The target was Protein S100, from Amniota.

Target sequence: QVKMSPTQMESCMETVVNIFHQYSVRQDHFDKLSKKEMSQLVHKQFPNWLKEQKNPKAIEELFKQLDQDQDNQLSFGEFMVFICKLTIATHEHIHQEGDDGHAHHQH

Starting minibinder: SSIVEDYRRDLREVAGRMSPRDVRAVEGLADALERLLRQAEEAGGEERATLYKMAAIIQAFIRWFINRARQ

Backbone model:
């Protein structure tokens, strides 16, 4: 198939991949995220999610949940589980705010 | 699970045209998909629906990598 230019969705997918690789740079595990690299990624790229987490160990607990192989590294697949969870939660939050405008009445 | 094996087979067919990093990314996605589908088999109701939504997103990424490599 001849590719003319990426669609907006294709650009989003490429951006997610590129961001993961920006932080997965250690020589011995350069295509996986260490705990430190994941923390750097979350602080830089997801500051609003982090503010919503009242738990100071939120990143550590997230890393533990995502690290299914228990090798203290996150593969791209494990990182994508986080992206999926955030995307679904954001969609649900948008619906809740709309519903709050209709159902959540404090006026 | 059999759809996951199909993706792994498709990956093997195109891996020679992919960077090793991208091959490992797709392998990781296939592993994550397998775990999500197994969890969905044991779940019910809203939890199962959420797991299937996550699986659909993971599959979109797998297909994107594979289709790009086929071009």
């Amino acid at each position: 198939q001849v590719k003319m230019s990426p669609t907006q969705m294709e650009s989003c997918m490429e951006t997610v991949v590129n961001i993961f690789h920006q932080y997965s740079v250690r020589q011995d595990h350069f295509d996986k995220l260490s705990k430190k690299e994941m923390s750097q990624l979350v602080h830089k790229q997801f500051p609003n999610w982090l503010k919503e987490q009242k738990n100071p160990k939120a990143i550590e607990e997230l890393f533990k949940q995502l690290d299914q192989d228990q090798d203290n590294q996150l593969s791209f697949g494990e990182f994508m589980v986080f992206i999926c969870k955030l995307t679904i939660a954001t969609h649900e939050h948008i619906h809740q705010e709309g519903d709050d405008g209709h159902a959540h009445h404090q006026h | 699970s059999s759809i996951v094996e199909d993706y792994r087979r498709d990956l093997r067919e195109v891996a020679g045209r992919m960077s090793p990093r991208d091959v490992r990314a797709v392998e990781g996605l296939a592993d994550a998909l397998e775990r999500l589908l197994r969890q969905a088999e044991e779940a019910g109701g809203e939890e199962r629906a959420t797991l299937y939504k996550m699986a659909a997103i993971i599959q979109a990424f797998i297909r994107w990598f594979i289709n790009r490599a086929r071009q």

All structures and binding effects described here were computed, not measured.

The first step, R21M/A25I/G28L, gave a poorer predicted binder. In the binder's second helix, Arg21 had rested against the target's His21 and Asp31, Ala25 against its Phe76, and Gly28 had only grazed its Ser75 and Gly77. The variant could not be placed reliably, so its contacts offered no explanation, and the starting design remained the parent sequence.

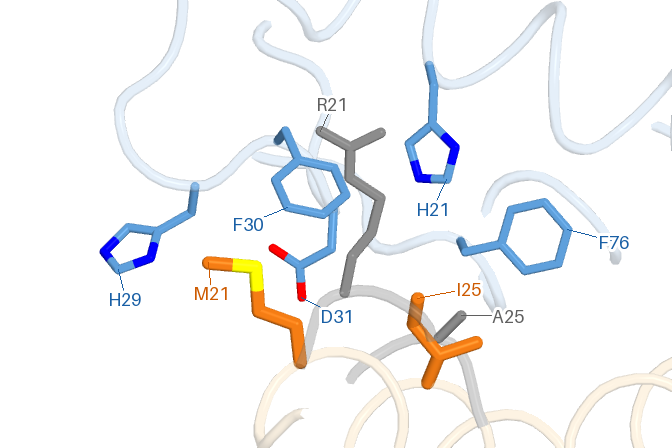
R21M and A25I near the target's His21, Asp31 and Phe76, with old side chains in gray, new ones in orange and target residues in blue. Each close-up shows one of several predicted models, with close polar atoms joined by dashes; the text follows the consensus of the predictions, so the two can differ.

With R24G/I58L/F61L, computed binding went down. The binder's Arg24 had formed a salt bridge with target Asp31, while Ile58 and Phe61, in the third helix, had covered a hydrophobic patch including target Met13, Phe76, Met80 and Cys84. Losing the charge or the ring may have mattered, but the variant's position was too uncertain to tell.

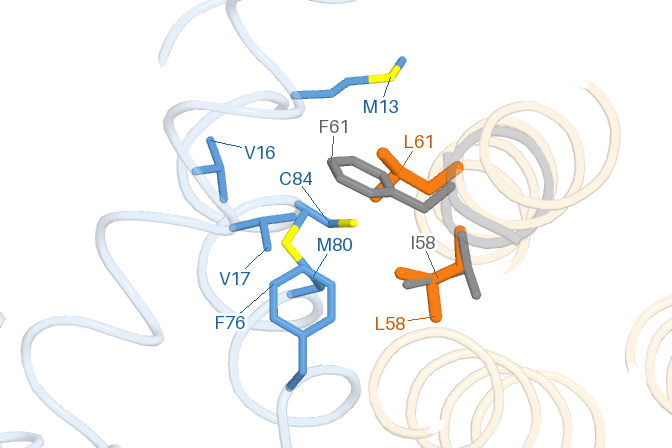
F61L and I58L with the target's Met13, Val16, Phe76, Met80 and Cys84.

A25M/G28S/A32E far outperformed the parent sequence in silico and replaced it. Where the binder's Ala25 had reached only target Phe76, methionine also reached Phe20 and His21. The new Ser28 hydrogen-bonded to the backbone of target Gly77, and Glu32 extended the old alanine's contact with Gly77 to Glu78 and Val81. This put like charges close together, and the binder's Arg35 lost its salt bridge to target Glu78. The added packing and hydrogen bond probably outweighed those costs, though no single edit could be credited.

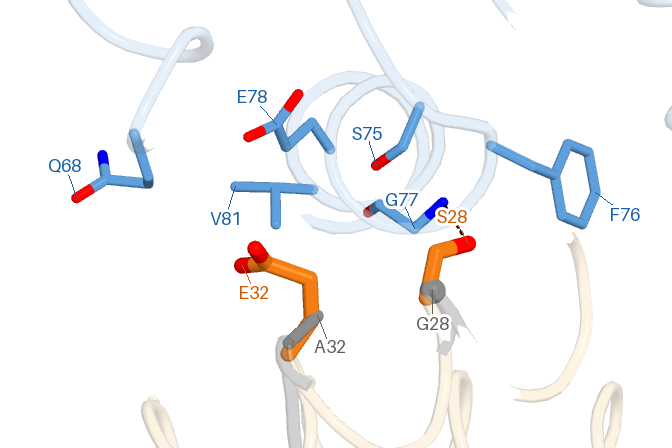
A32E and G28S beside the target's Phe76, Gly77, Glu78 and Val81.

Predicted affinity was lower for R21E/S28Q/E32L. The binder's Glu21 hydrogen-bonded to target His21 but gave up the arginine's contacts with Phe30 and Asp31. Its Gln28 bonded to the backbone of target Phe76 and Gly77, while Leu32 kept only target Val81. Relieving the like-charge pairing at position 32 was apparently not enough to offset the other changes.

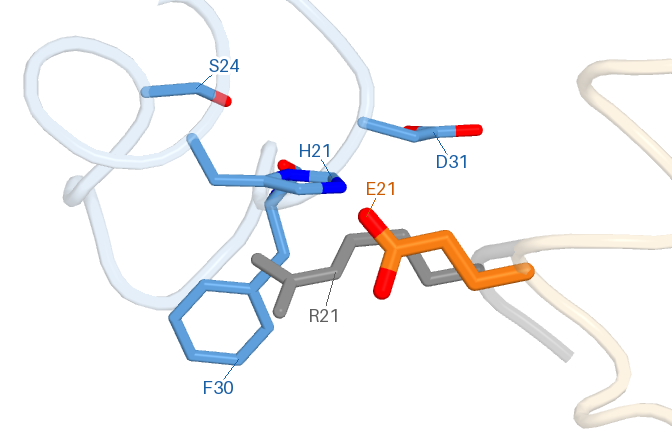
R21E near the target's His21, Phe30 and Asp31.

The next step, R24Y/K53H, underperformed in silico. The binder's Tyr24 lay along target Phe30, Asp31 and Lys32 but could not form the arginine's salt bridge with Asp31. Since His53 met target Ile88 just as the lysine had, the lost charge pair was the likelier cause.

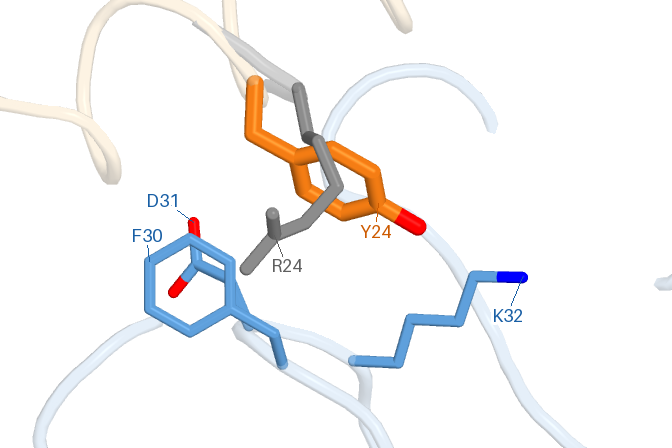
R24Y with the target's Phe30, Asp31 and Lys32.

I57F/Q71L also lowered computed binding. The binder's Phe57 added target Met80 and Ile83 to the isoleucine's contact with Cys84, but its neighbors lost ground: Lys53 and Met54 left target Ile88, and Ile58 left Cys84. The rigid ring may have disturbed the helix's fit. At the binder's tail, Gln71 had only brushed target Lys3, and leucine made no lasting contact.

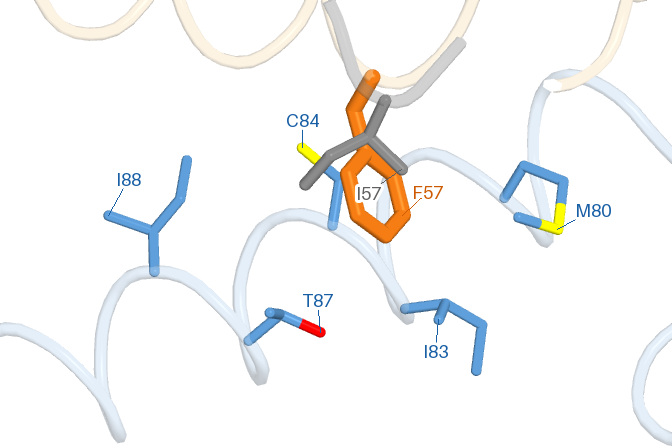
I57F among the target's Met80, Ile83, Cys84 and Ile88.

R24K/L29Y/K53R made a much poorer predicted binder. Both basic positions kept their charge, whereas the binder's Leu29, which had nestled against target Phe76, Gly77 and Met80, became a larger, more polar ring. That edit was a plausible suspect, but no dependable complex emerged to confirm it.

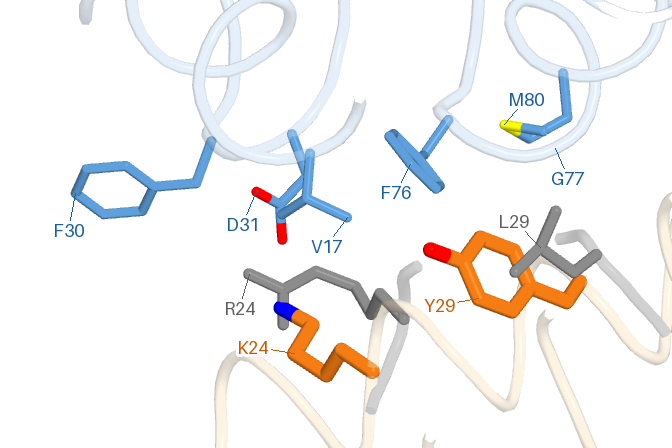
L29Y and R24K with the target's Asp31, Phe76, Gly77 and Met80.

For R21S/M54I/I57Y, predicted affinity was lower. The binder's Ser21 hydrogen-bonded to target His21 and Asp31 but no longer reached Phe30. Its shorter Ile54 kept target Cys84 and Lys85 while losing the methionine's contacts with Val81 and Ile88, and Tyr57 still met only Cys84. Binder Lys53 and Ile58 lost contacts too, suggesting a looser fit along the third helix.

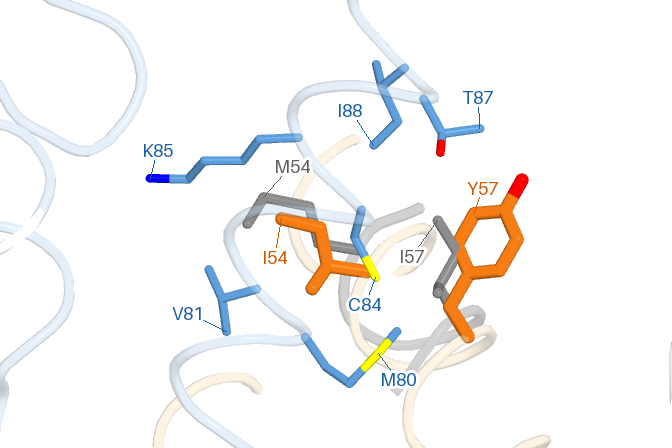
M54I and I57Y facing the target's Val81, Cys84, Lys85 and Ile88.

Computed binding went up with D22Y/F61W, which became the parent sequence. The binder's Asp22 had hardly reached target His21, whereas tyrosine lay against both His21 and Val17. Its Trp61 stayed on target Met13, Val16, Phe76 and Met80, though without the phenylalanine's contact with Val17, and its Arg21 gained a salt bridge to target Asp31. The larger rings may have covered this mostly nonpolar surface better, but their contributions could not be separated.

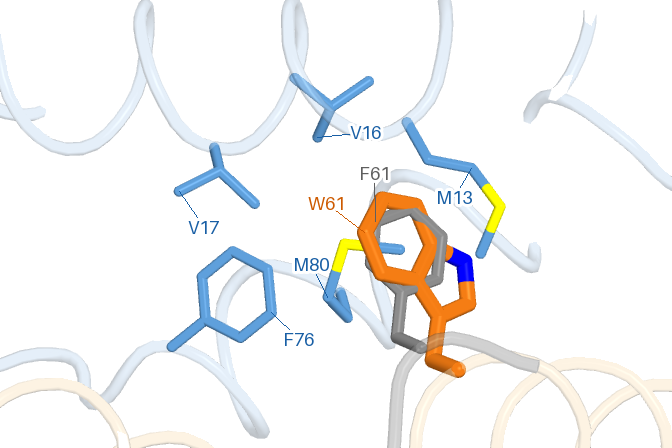
F61W against the target's Met13, Val16, Val17, Phe76 and Met80.

L29V/M54F/A60F underperformed by a wide margin in silico. The binder's Val29 retained target Phe76 but fell short of Gly77 and Met80. Its Phe54 met the same target residues as the methionine, Cys84, Lys85 and Ile88, and Phe60 merely skimmed target Met13, as alanine had. The lost packing at position 29 was the most visible explanation.

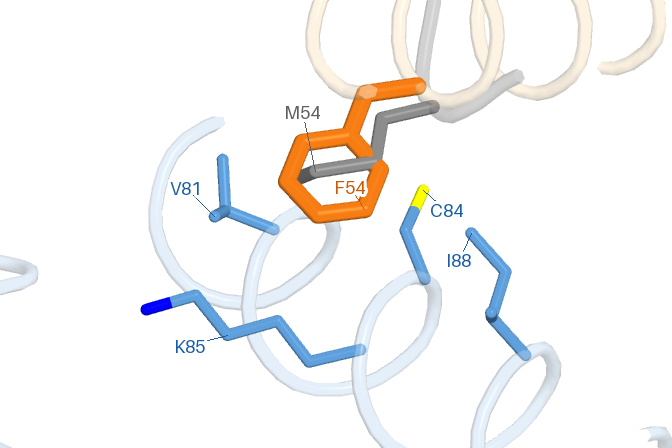
M54F with the target's Val81, Cys84, Lys85 and Ile88.

After R21T/L29H/R68M, predicted affinity was far lower. These edits removed the binder arginine paired with target Asp31, put a polar ring in the leucine's place by target Phe76 and Met80, and changed an arginine at the fringe of target Glu14. The first two seemed the likelier costs, although the modelled arrangement was too doubtful to show it.

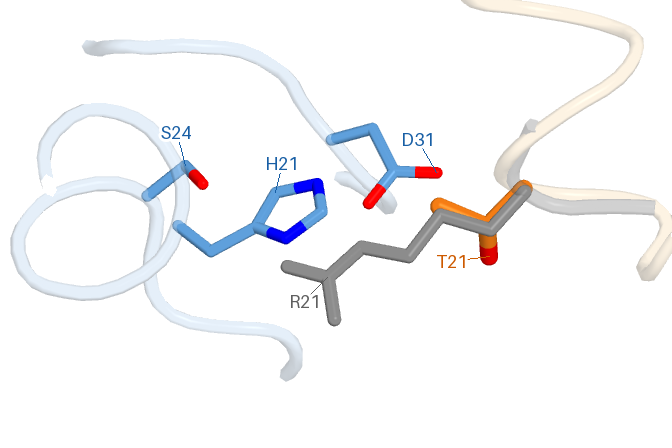
R21T near the target's His21, Ser24 and Asp31, with the variant laid onto the parent sequence's pose.

Computed binding fell sharply with S28T/L29F/Q71R. The binder's Ser28 and Leu29 had both sat against target Gly77, so a branched threonine beside a phenylalanine may have crowded that close approach. Its Gln71 had no stable contact to lose. Without a trustworthy placement, crowding remained a conjecture.

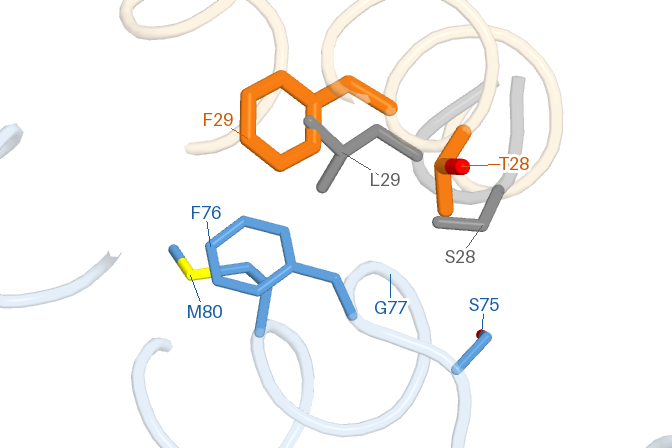
L29F and S28T by the target's Ser75, Phe76, Gly77 and Met80.

R35S/W64K was a far poorer predicted binder. The binder's Ser35 all but lost the arginine's contact with target Gln68. Its Lys64 formed a salt bridge with target Glu10 and kept Met13, but lost the tryptophan's contact with Glu14. Binder Tyr22, Leu29 and Phe65 also shed contacts, so the new charge pair apparently could not make up for the lost packing.

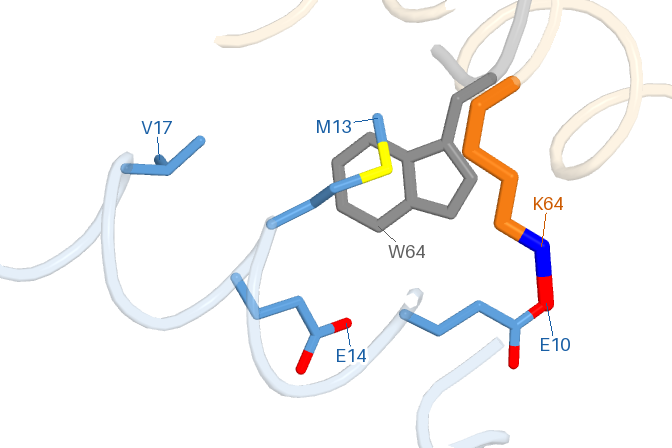
W64K with the target's Glu10, Met13, Glu14 and Val17.

With R21E/W61L/W64Y, computed binding dropped steeply. The binder's Glu21 hydrogen-bonded to target His21 but forfeited the salt bridge to Asp31. Its Leu61 kept target Met13 and Met80 while losing Val16 and Phe76, and Tyr64 traded packing against target Glu14 for a hydrogen bond. Both the charge reversal and the thinner hydrophobic cover probably contributed.

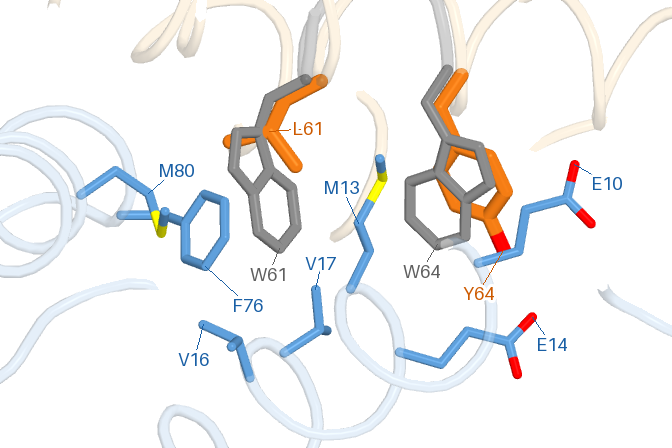
W61L and W64Y beside the target's Glu10, Met13, Glu14, Val16, Phe76 and Met80.

L29S/E32R strongly underperformed in silico. An arginine at binder position 32 might have complemented target Glu78, but serine at 29 removed the nonpolar side chain that had met target Phe76 and Met80. No reliable binding mode was found, leaving the two effects unresolved.

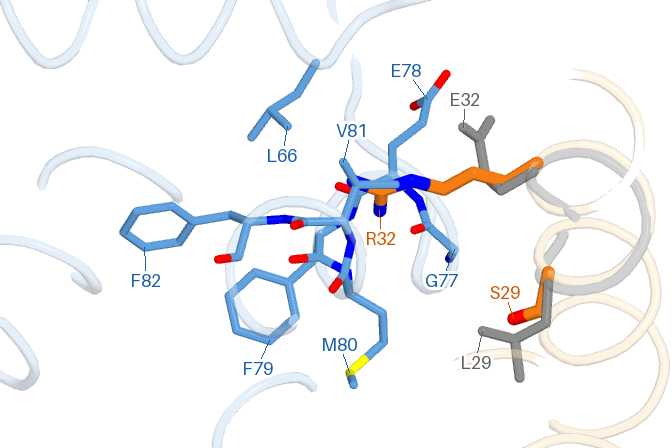
E32R and L29S near the target's Gly77, Glu78, Met80 and Val81, with the variant laid onto the parent sequence's pose.

Predicted affinity was lower with R24A/T50L/F65V. The binder's Leu50 settled against target Ile88, which threonine had only grazed. However, Ala24 lost the salt bridge to target Asp31, and Val65 abandoned the phenylalanine's contacts with target Val17 and Phe76. Binder Tyr22 and Met25 also slipped off target His21, and together these losses probably exceeded the peripheral gain.

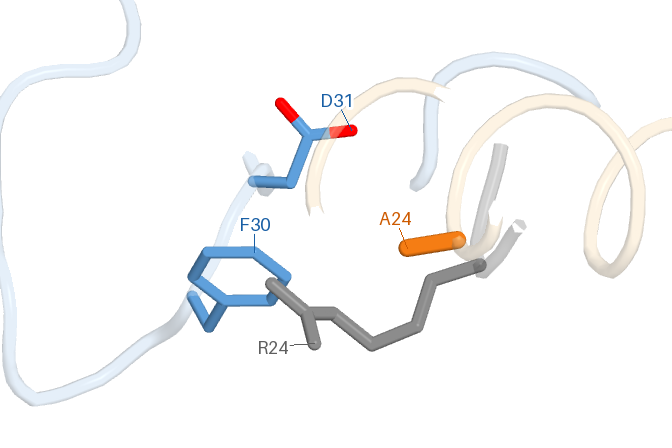
R24A next to the target's Phe30 and Asp31.

I57M/I58L/R63I produced a better predicted binder and was carried forward. The binder's Met57 added target Thr87 to the isoleucine's contacts with Cys84 and Ile88, and Leu58 reached target Met80 as well as Cys84. Position 63 stayed clear of the target, while binder Arg35 gained a salt bridge to target Asp69. Side chains without branching next to the backbone may have fitted this surface more easily. I58L had also appeared in the poorer R24G/I58L/F61L variant, so its own effect remained uncertain.

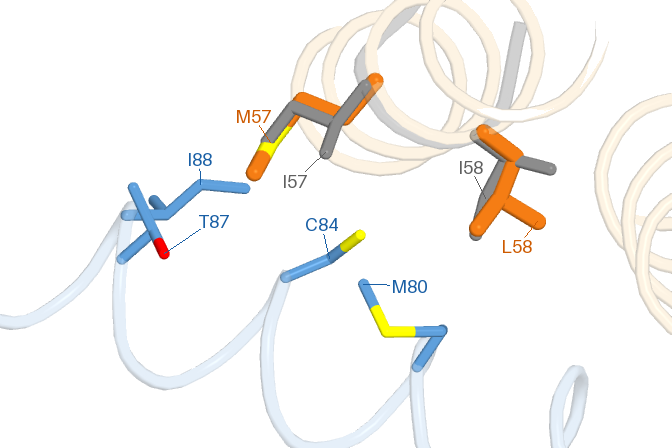
I57M and I58L against the target's Met80, Cys84, Thr87 and Ile88.

That step gave the best design, which combined D22Y/A25M/G28S/A32E/I57M/I58L/F61W/R63I. It had a confidently modelled interface and far outperformed the starting design in silico.

Final sequence: SSIVEDYRRDLREVAGRMSPRYVRMVESLADELERLLRQAEEAGGEERATLYKMAAMLQAWIIWFINRARQ

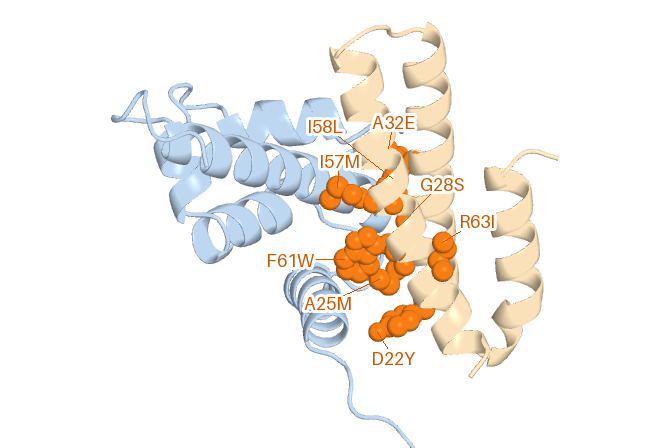
The whole final complex, with the target in pale blue, the binder in pale orange and side chains that differ from the start as orange spheres.

Although edits always came in groups, the predictions favored a consistent pattern: broad hydrophobic cover from the binder's second and third helices. Binder Leu29 sat against target Phe76, Gly77 and Met80, and every variant replacing it, whether with something smaller, aromatic or polar, was a much poorer predicted binder. Large aromatics were favored at binder positions 61, 64 and 65, over the target surface around Met13, Val16, Val17 and Phe76, with Tyr22 and Met25 extending the cover to target His21. Around target Cys84 and Ile88, the preferred binder residues were flexible and nonpolar: Met54, Met57 and Leu58.

Among polar contacts, the predictions favored binder arginines at 21 and 24 facing target Asp31, a small hydrogen-bonding serine at 28 against the backbone of target Gly77, and Arg35 near target Gln68 and Asp69. Binder Glu32 was tolerated despite the nearby target Glu78. They argued against replacing Leu29 or the arginines facing Asp31, shrinking the aromatics, putting rings at binder positions 54 or 57, and giving up broad packing for a new hydrogen bond or salt bridge.